# Redesigning an antibody Fv against a DUF771 domain-containing protein

The binder covered a mostly helical surface of a DUF771 domain-containing protein, where nonpolar and aromatic side chains lay among acidic and basic ones. Every structure and outcome here was computed, and no binding was measured.

Target sequence: MGRQIRTNGDKWEVFSTVSDEVVGTFDTQHDVAVWLANDGLYRAKLNAIETLMTFPARWTIDDKYQNGSGKKYYSWLDSLYARSENGENWYQLVDDKLEELMKKK

Starting Fv: VH: EVQLVESGGGLVQPGGSLRLSCAASGFTVSKYDMSWVRQAPGKGPEWVANIRPGSDKKHYVDSVKGRFTISRDNAKNSLYLQMNSLRAEDTAVYYCARTDEYTKRLEYWGQGTLVTVSS VL: DIQMTQSPSSLSASVGDRVTVTCRASEFIIIALNWYQQKPGKAPKVLIYAALILESGVPSRFSGSGSGTDFTLTISSLQPEDFATYYCQQGLLTPYTFGQGTKLEIK

Folding the sequences together gives this model.
């Protein structure tokens, strides 16, 4: 989808077609599989964060695209990437946000 | 290779304090998520607390919040649990564990140290 | 907190049997579930993480399945060294809670 698995010499690479860069390099196919499972888990956490931040107005066309809740999610997402670029741990930031949202009730 | 050795357990009266230590070898404690897990006699494990690498952000199970403090000493490559205002229900074997950052599995455990809270 | 409920609490089985243990989370935990084996006098040991991935060195007779709230640990052909207590643990939200355990005994 936005990930390609390829070889480069004796190494395995995960390439992002979104960022046009290698996002992981591994010694074995098994190591790639473990990385993809972890990546998949965090993608699911990110989808849950999106859902929690945009629900319940998600299902009308006007609410989905013009609703302020969509802006909150994308603003947070921009902050996530900016903080990660400044050296904060992306996975920890996702974990923190999900805890915040799910513990609010 | 990777080893975790807990110490500091013992018998203590209710309301008392105790400090557990965990000496780590084979890896650098400050680079890993580290946890304390306890297991009361005849019961399953109970996750107690963790401390993250980098930010040193800490989390606790509600029953110990305000009473227990997790910390580490990077120079000694060691993890600590300061336990205050101890209660009978804190009686357990206390394990130090290295936590995987992604899955949160406790991938390495020490052999544990027994804490008994009794009059 | 997310509660983890294991079933059964104990079971008896013979060497060679296929054994199934279940674990149910009180909330959706995706695949953030880990399985542990504990023998008397020892610390728990990871068997399976992320619901389905075998930890290095764990025999292939162990397998995990499930997602969401319902998870299963299976031992395809029970061996003498498999008599132990098994725990599930969720890794989604702190506190990272454990199930109460399933004790597997020799029949």
């Amino acid at each position: 989808m936005g990930r390609q698995i390829r070889t480069n010499g004796d190494k395995w690479e995960v390439f992002s077609t979104v960022s046009d860069e290698v996002v992981g390099t591994f010694d074995t196919q098994h190591d790639v599989a473990v990385w993809l499972a972890n990546d998949g888990l965090y993608r699911a956490k990110l989808n849950a964060i999106e859902t929690l931040m945009t629900f319940p107005a998600r299902w009308t066309i006007d609410d989905k695209y013009q609703n302020g809740s969509g802006k909150k999610y994308y603003s947070w997402l921009d902050s996530l990437y900016a903080r990660s670029e400044n050296g904060e741990n992306w996975y920890q930031l996702v974990d923190d946000k999900l805890e915040e949202l799910m513990k609010k009730k | 290779e990777v080893q975790l050795v807990e110490s500091g357990g013992g018998l203590v009266q209710p309301g008392g304090s105790l400090r557990l230590s965990c000496a780590a070898s084979g890896f650098t404690v400050s680079k890993y998520d580290m946890s304390w897990v306890r297991q009361a006699p005849g019961k399953g494990p109970e996750w107690v607390a963790n401390i993250r690498p980098g930010s040193d952000k800490k989390h606790y199970v509600d029953s110990v919040k305000g009473r227990f403090t997790i910390s580490r000493d990077n120079a000694k490559n060691s993890l600590y649990l300061q336990m205050n205002s101890l209660r009978a229900e804190d009686t357990a074997v206390y394990y130090c564990a290295r936590t995987d950052e992604y899955t949160k599995r406790l991938e390495y455990w020490g052999q544990g140290t027994l804490v008994t809270v009794s009059s | 907190d997310i509660q983890m409920t294991q079933s059964p609490s104990s079971l008896s089985a013979s060497v060679g049997d296929r054994v199934t243990v279940t674990c149910r989370a009180s909330e959706f935990i995706i695949i953030a579930l880990n399985w542990y084996q504990q023998k008397p006098g020892k610390a728990p040991k990871v068997l399976i993480y992320a619901a389905l991935i075998l930890e290095s060195g764990v025999p292939s007779r162990f397998s995990g399945s499930g997602s969401g709230t319902d998870f299963t640990l299976t031992i395809s052909s029970l061996q003498p060294e498999d008599f132990a207590t098994y725990y599930c643990q969720q890794g989604l939200l702190t506190p990272y809670t454990f199930g109460q355990g399933t004790k597997l005994e020799i029949k």

Residues are numbered sequentially along each chain, not by an antibody scheme. Binder residues are marked heavy or light, and unmarked residues belong to the target.

## 1. Light P95E

Light P95, in CDR-L3, had no steady target contact. With glutamate there, predicted affinity was lower. No reliable pose emerged, perhaps because proline had shaped the loop that held light T94 against E99 and K103.

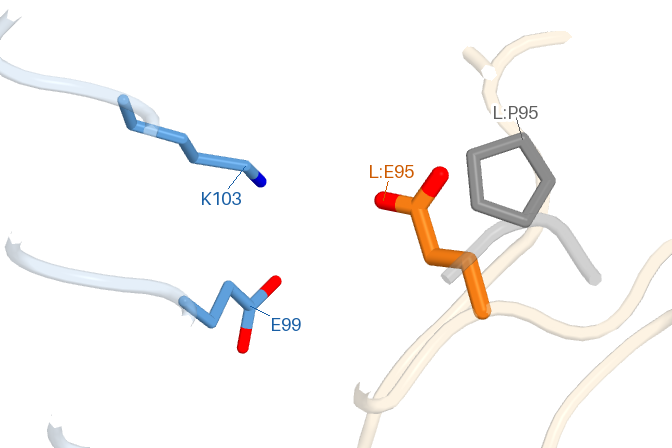
Light P95E near E99 and K103, with the old side chain gray, the new one orange and target residues blue. Dashes in these pictures mark polar contacts in a single prediction; some don't hold up in repeat predictions, and the text doesn't count them.

## 2. Heavy E101R

Heavy E101, in CDR-H3, hydrogen-bonded to N89. The arginine candidate ranked lower and could not be placed with confidence. Arginine is longer and mainly donates hydrogen bonds, so it may have been unable to take over glutamate's role.

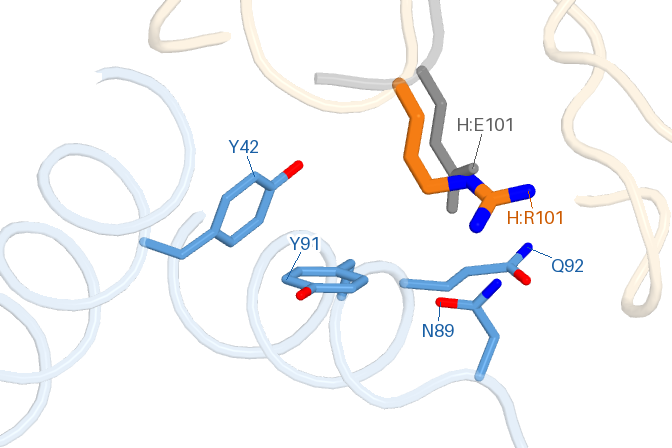
Heavy E101R with Y42, N89, Y91 and Q92.

## 3. Light L92R + P95A

In CDR-L3, light L92 lay against K45 and L98, while light P95 made no lasting contact. The pair was predicted to be harmful, leaving the pose uncertain. A positive charge beside K45 or a looser loop could have been responsible.

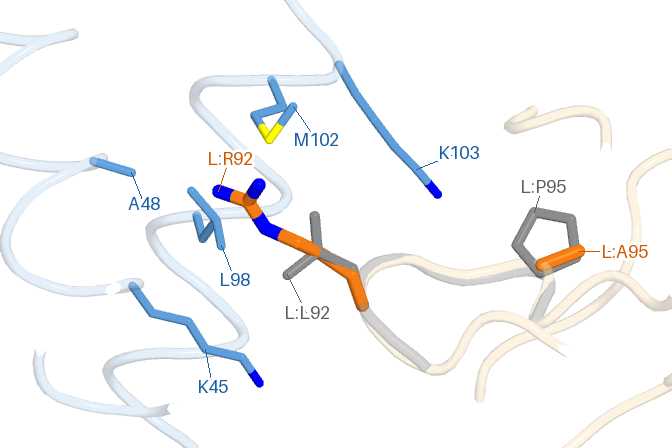
Light L92R + P95A overlaid on the earlier pose, with K45, A48, L98, M102 and K103.

## 4. Light F28H + T94V

Light F28, in CDR-L1, grazed M102, and light T94 hydrogen-bonded to E99 and K103 through both backbone and side chain. This candidate was a poorer predicted binder, with no dependable pose. Valine lacks threonine's hydroxyl, a plausible cause, although the histidine may have contributed.

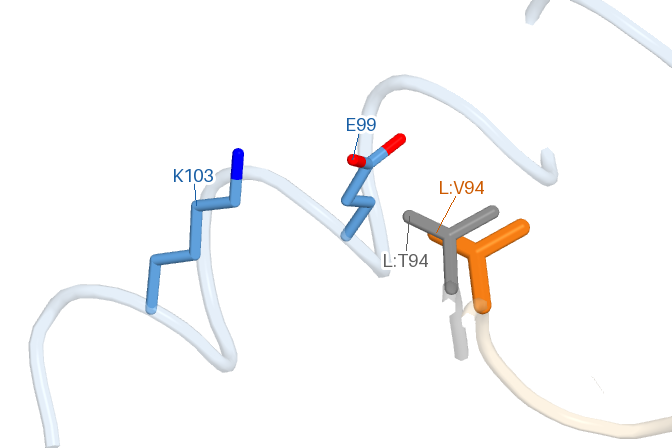
Light T94V with E99 and K103.

## 5. Light L92G + L93R

These leucines formed a nonpolar patch, light L92 meeting K45 and L98, and light L93 meeting E99 and M102. The modelled interface deteriorated, and its arrangement became unclear. Removing one side chain and charging the other probably cost hydrophobic packing.

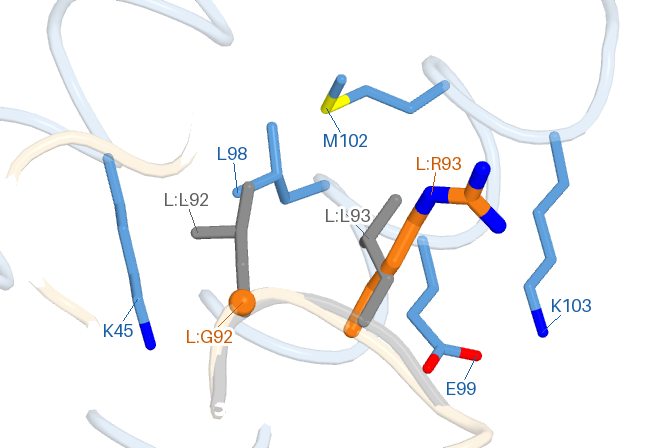
Light L92G + L93R overlaid on the earlier pose, with K45, L98, E99, M102 and K103.

## 6. Light I53L

Light I53, in CDR-L2, only brushed A37. Leucine lowered predicted affinity and gave no trustworthy pose. So faint a contact did not explain the result.

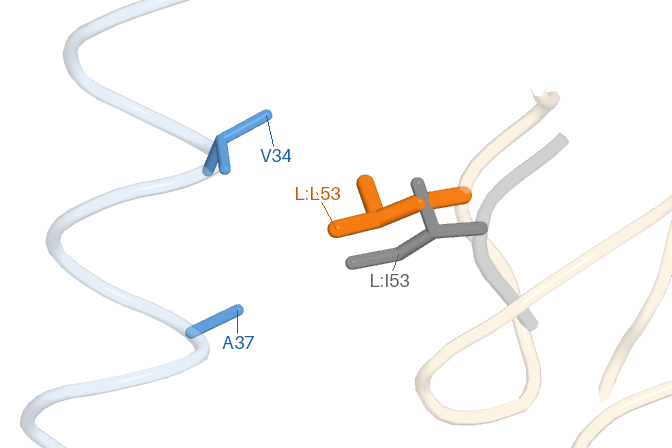
Light I53L with V34 and A37.

## 7. Light L93I

Light L93 rested on E99 and M102. Predicted affinity was far higher with isoleucine, and this became the best design so far. Light I93 kept both contacts and also reached K103. Branching nearer the backbone may have fitted this helix better or steadied the loop, while keeping the position nonpolar.

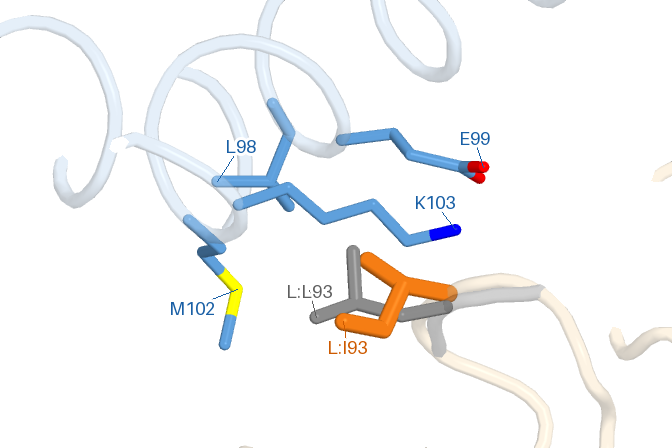
Light L93I with L98, E99, M102 and K103.

## 8. Heavy R52T + light L92N

Heavy R52, in CDR-H2, lay against Q92 and formed a salt bridge with D96, while light L92 now touched K45, L98 and M102. The candidate ranked far lower and had no convincing pose. It gave up a charge pair and a hydrophobic side chain together, and either loss could have mattered.

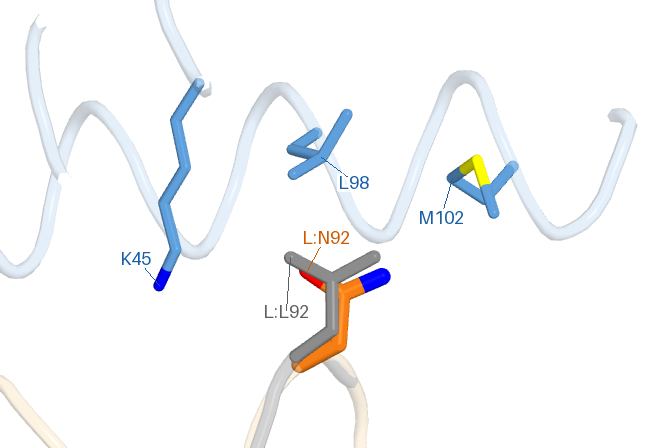
Light L92N with K45, L98 and M102.

## 9. Light A32D + S56K

Neither light A32, in CDR-L1, nor light S56, in CDR-L2, touched the target consistently. The modelled interface improved, and both replacements were carried forward.

Light D32 settled against L41 and formed a salt bridge with K45, while light K56 still made no steady contact. Heavy K104 gained a hydrogen bond to Y42 but came near the like-charged K45, and light I93 lost its contact with K103. The new salt bridge was the likeliest benefit, though aspartate was not tested alone.

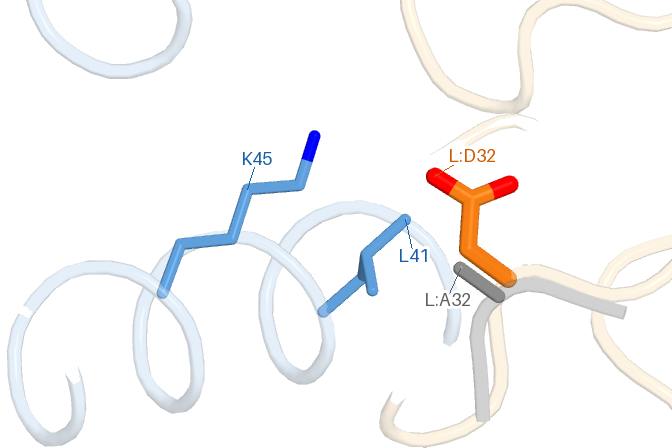
Light A32D with L41 and K45.

## 10. Heavy S55T + light F28G

Heavy S55, in CDR-H2, skimmed Q92, as light F28 did M102. The pair was predicted to be harmless but offered no gain, and was not kept. Both contacts stayed marginal, suggesting that the phenylalanine ring contributed little.

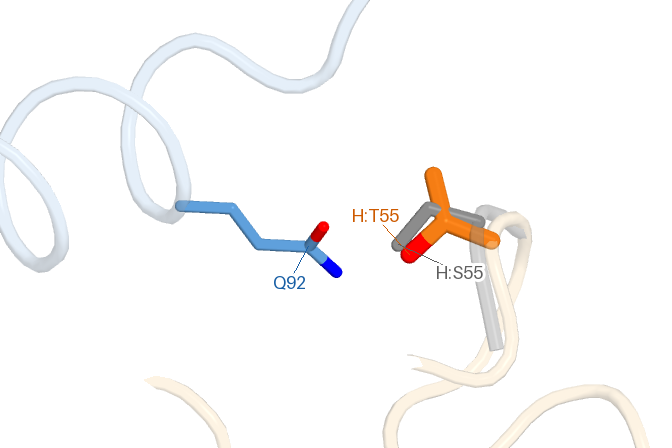
Heavy S55T with Q92.

## 11. Light I53V

Light I53 by now sat against A37. With valine, predicted affinity was about the same, so isoleucine stayed. The shorter side chain only grazed A37, implying that close packing there was dispensable.

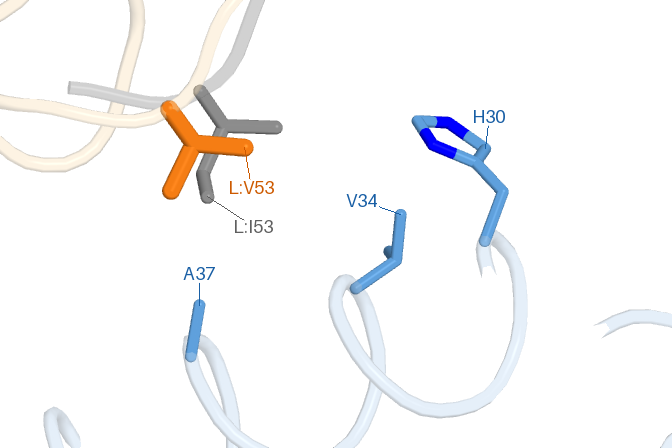
Light I53V with H30, V34 and A37.

## 12. Heavy Y102N + light I53D

Heavy Y102, in CDR-H3, nestled against N38, Y42 and Y91, and light I53 against A37. The result was a poorer predicted binder.

Heavy N102 kept Y42 and Y91 and gained a backbone hydrogen bond to K45, but lost N38. Light D53 made no steady contact, and heavy K104 lost its hydrogen bond to Y42. These losses, or a charge beside nonpolar A37, may have outweighed the new bond.

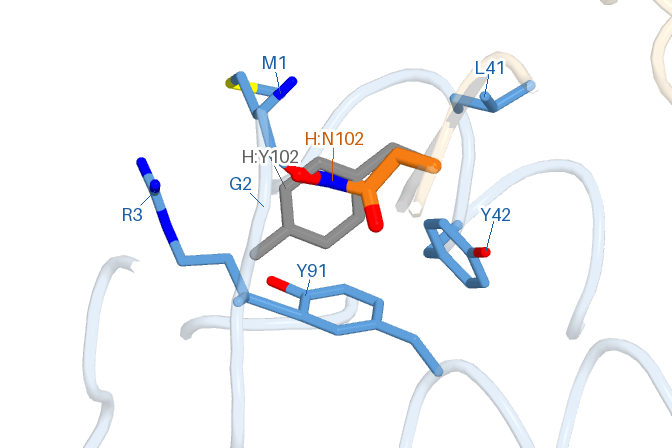
Heavy Y102N, with the old binder overlaid on the new pose, alongside M1, G2, R3, L41, Y42 and Y91.

## 13. Heavy Y102T + light I31M

Heavy Y102 contacted N38, Y42 and Y91, while light I31, in CDR-L1, brushed L41. The candidate ranked about level and was set aside. Heavy T102 kept all three neighbours and hydrogen-bonded to N38, possibly compensating for the missing ring. Light M31 remained peripheral.

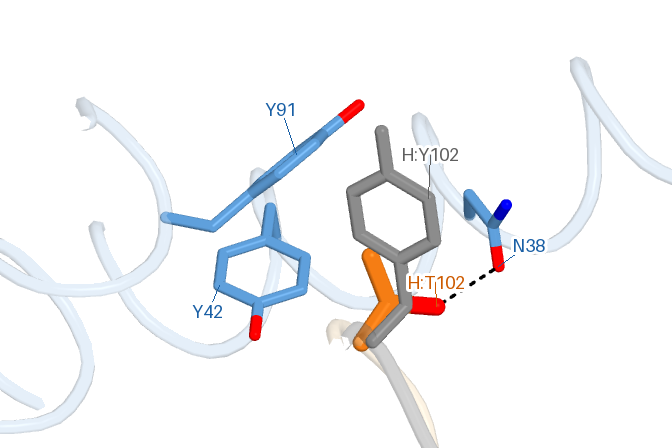
Heavy Y102T with N38, Y42 and Y91.

## 14. Heavy K57R + light Y49L

Heavy K57, in CDR-H2, formed a salt bridge with D96, and the framework residue light Y49 leaned on V34. Together the replacements were predicted to be helpful, giving a new best design so far. Both contacts persisted, so they did not explain the gain. Arginine may have engaged the carboxylate better, or leucine may have fitted V34 more snugly.

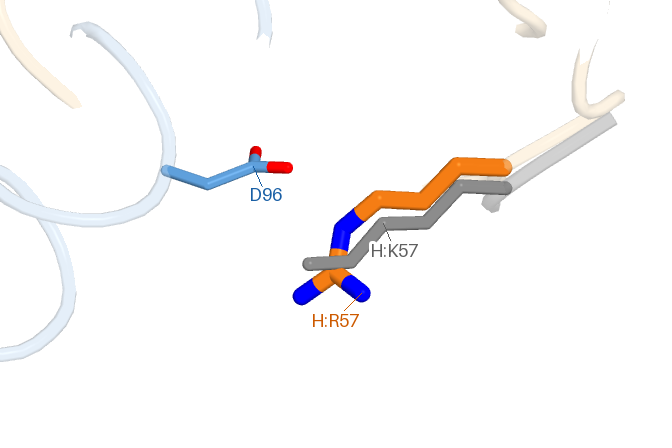
Heavy K57R with D96.

## 15. Heavy Y102I + light I93K

Heavy Y102 met N38, Y42 and Y91, and light I93 met E99 and M102. Predicted affinity was far lower, and no pose could be trusted. Lysine may have spoiled the packing on M102 despite the nearby acid, echoing the candidate with light R93. Isoleucine at heavy 102, unable to form side-chain hydrogen bonds, could also have been responsible.

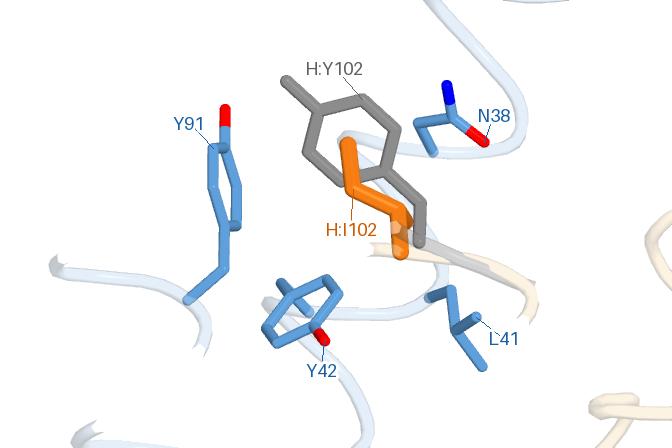
Heavy Y102I with N38, L41, Y42 and Y91.

## 16. Heavy R52W + S55T

Heavy R52 touched Q92 and paired with D96, while heavy S55 now had no steady contact. The ranking hardly moved, and neither replacement was kept. Heavy W52 spread across Q92, D95 and D96, heavy R57 added packing on D96, and heavy T55 grazed Q92. Broader packing apparently offset the lost salt bridge.

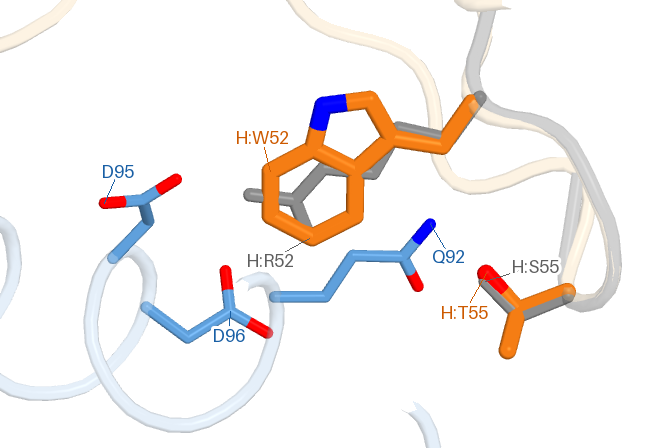
Heavy R52W + S55T with Q92, D95 and D96.

## 17. Heavy G54E

Heavy G54, in CDR-H2, made no regular target contact. Glutamate left predicted affinity essentially unchanged and was not adopted. It found no partner either, probably lying too far from the target to matter.

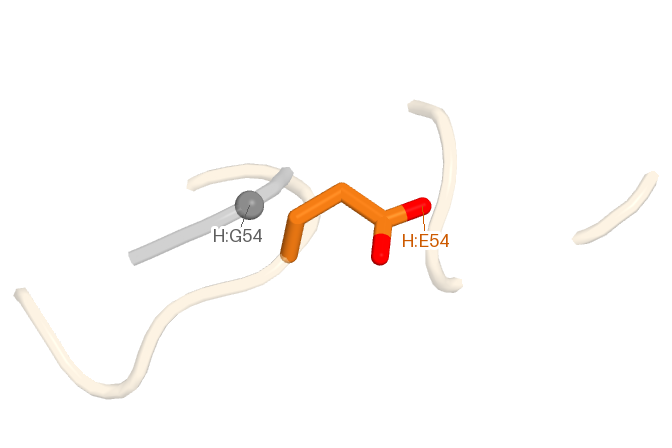
Heavy G54E, with no target residue close enough to draw.

## 18. Heavy S55T

Heavy S55 had no persistent contact. On its own, threonine was predicted to be neutral, and serine stayed. The new side chain just reached Q92, evidently too lightly to help.

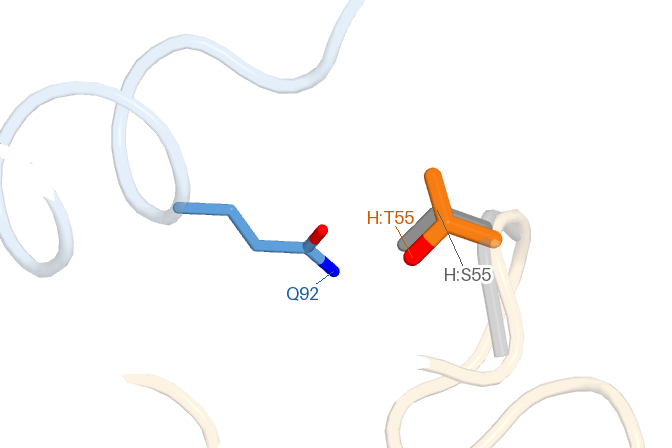
Heavy S55T with Q92.

## The final design

Candidate 14 was the best overall, carrying heavy K57R and light A32D + Y49L + S56K + L93I. It was a far better predicted binder than the start, with a confidently modelled interface.

Final Fv: VH: EVQLVESGGGLVQPGGSLRLSCAASGFTVSKYDMSWVRQAPGKGPEWVANIRPGSDRKHYVDSVKGRFTISRDNAKNSLYLQMNSLRAEDTAVYYCARTDEYTKRLEYWGQGTLVTVSS VL: DIQMTQSPSSLSASVGDRVTVTCRASEFIIIDLNWYQQKPGKAPKVLILAALILEKGVPSRFSGSGSGTDFTLTISSLQPEDFATYYCQQGLITPYTFGQGTKLEIK

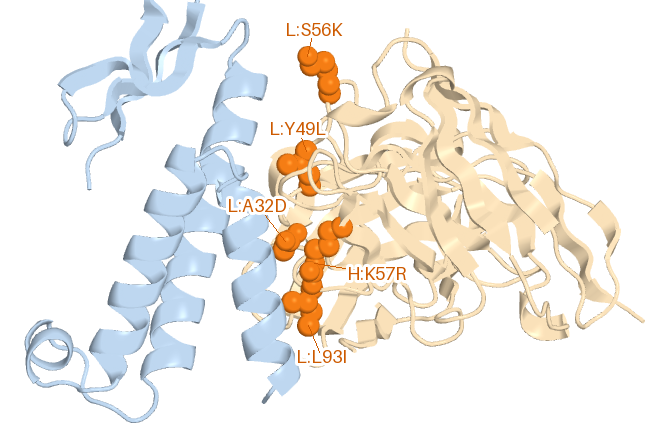
The whole final complex, with the target pale blue, the binder pale orange and side chains that differ from the start as orange spheres.

## What this target wants from a binder

The predictions favored a nonpolar CDR-L3 patch against L98 and M102, with leucine at light 92 and isoleucine at light 93, the only replacement that helped on its own. Beside it, light T94 supplied a hydroxyl for E99 and K103, and light 95 was best left as proline. Further nonpolar contacts came from light I30 on L41, A44 and K45, and light L49 on V34.

Around this packing, the models favored complementary charges: light D32 facing K45, heavy K104 facing D95, and heavy R52 and R57 facing D96, although tryptophan could stand in at heavy 52. Heavy E101 supplied a hydrogen bond to N89. Heavy 102 suited tyrosine or threonine against N38, Y42 and Y91, and light 53 suited isoleucine or valine.

The predictions argued against arginine at heavy 101, leucine at light 53 and glutamate at light 95. They also disfavored glycine or polar residues at light 92, positive charges at light 93 and valine at light 94, though these were only tested alongside other replacements. Changes at the rim, such as heavy 54 and 55, brought no predicted gain.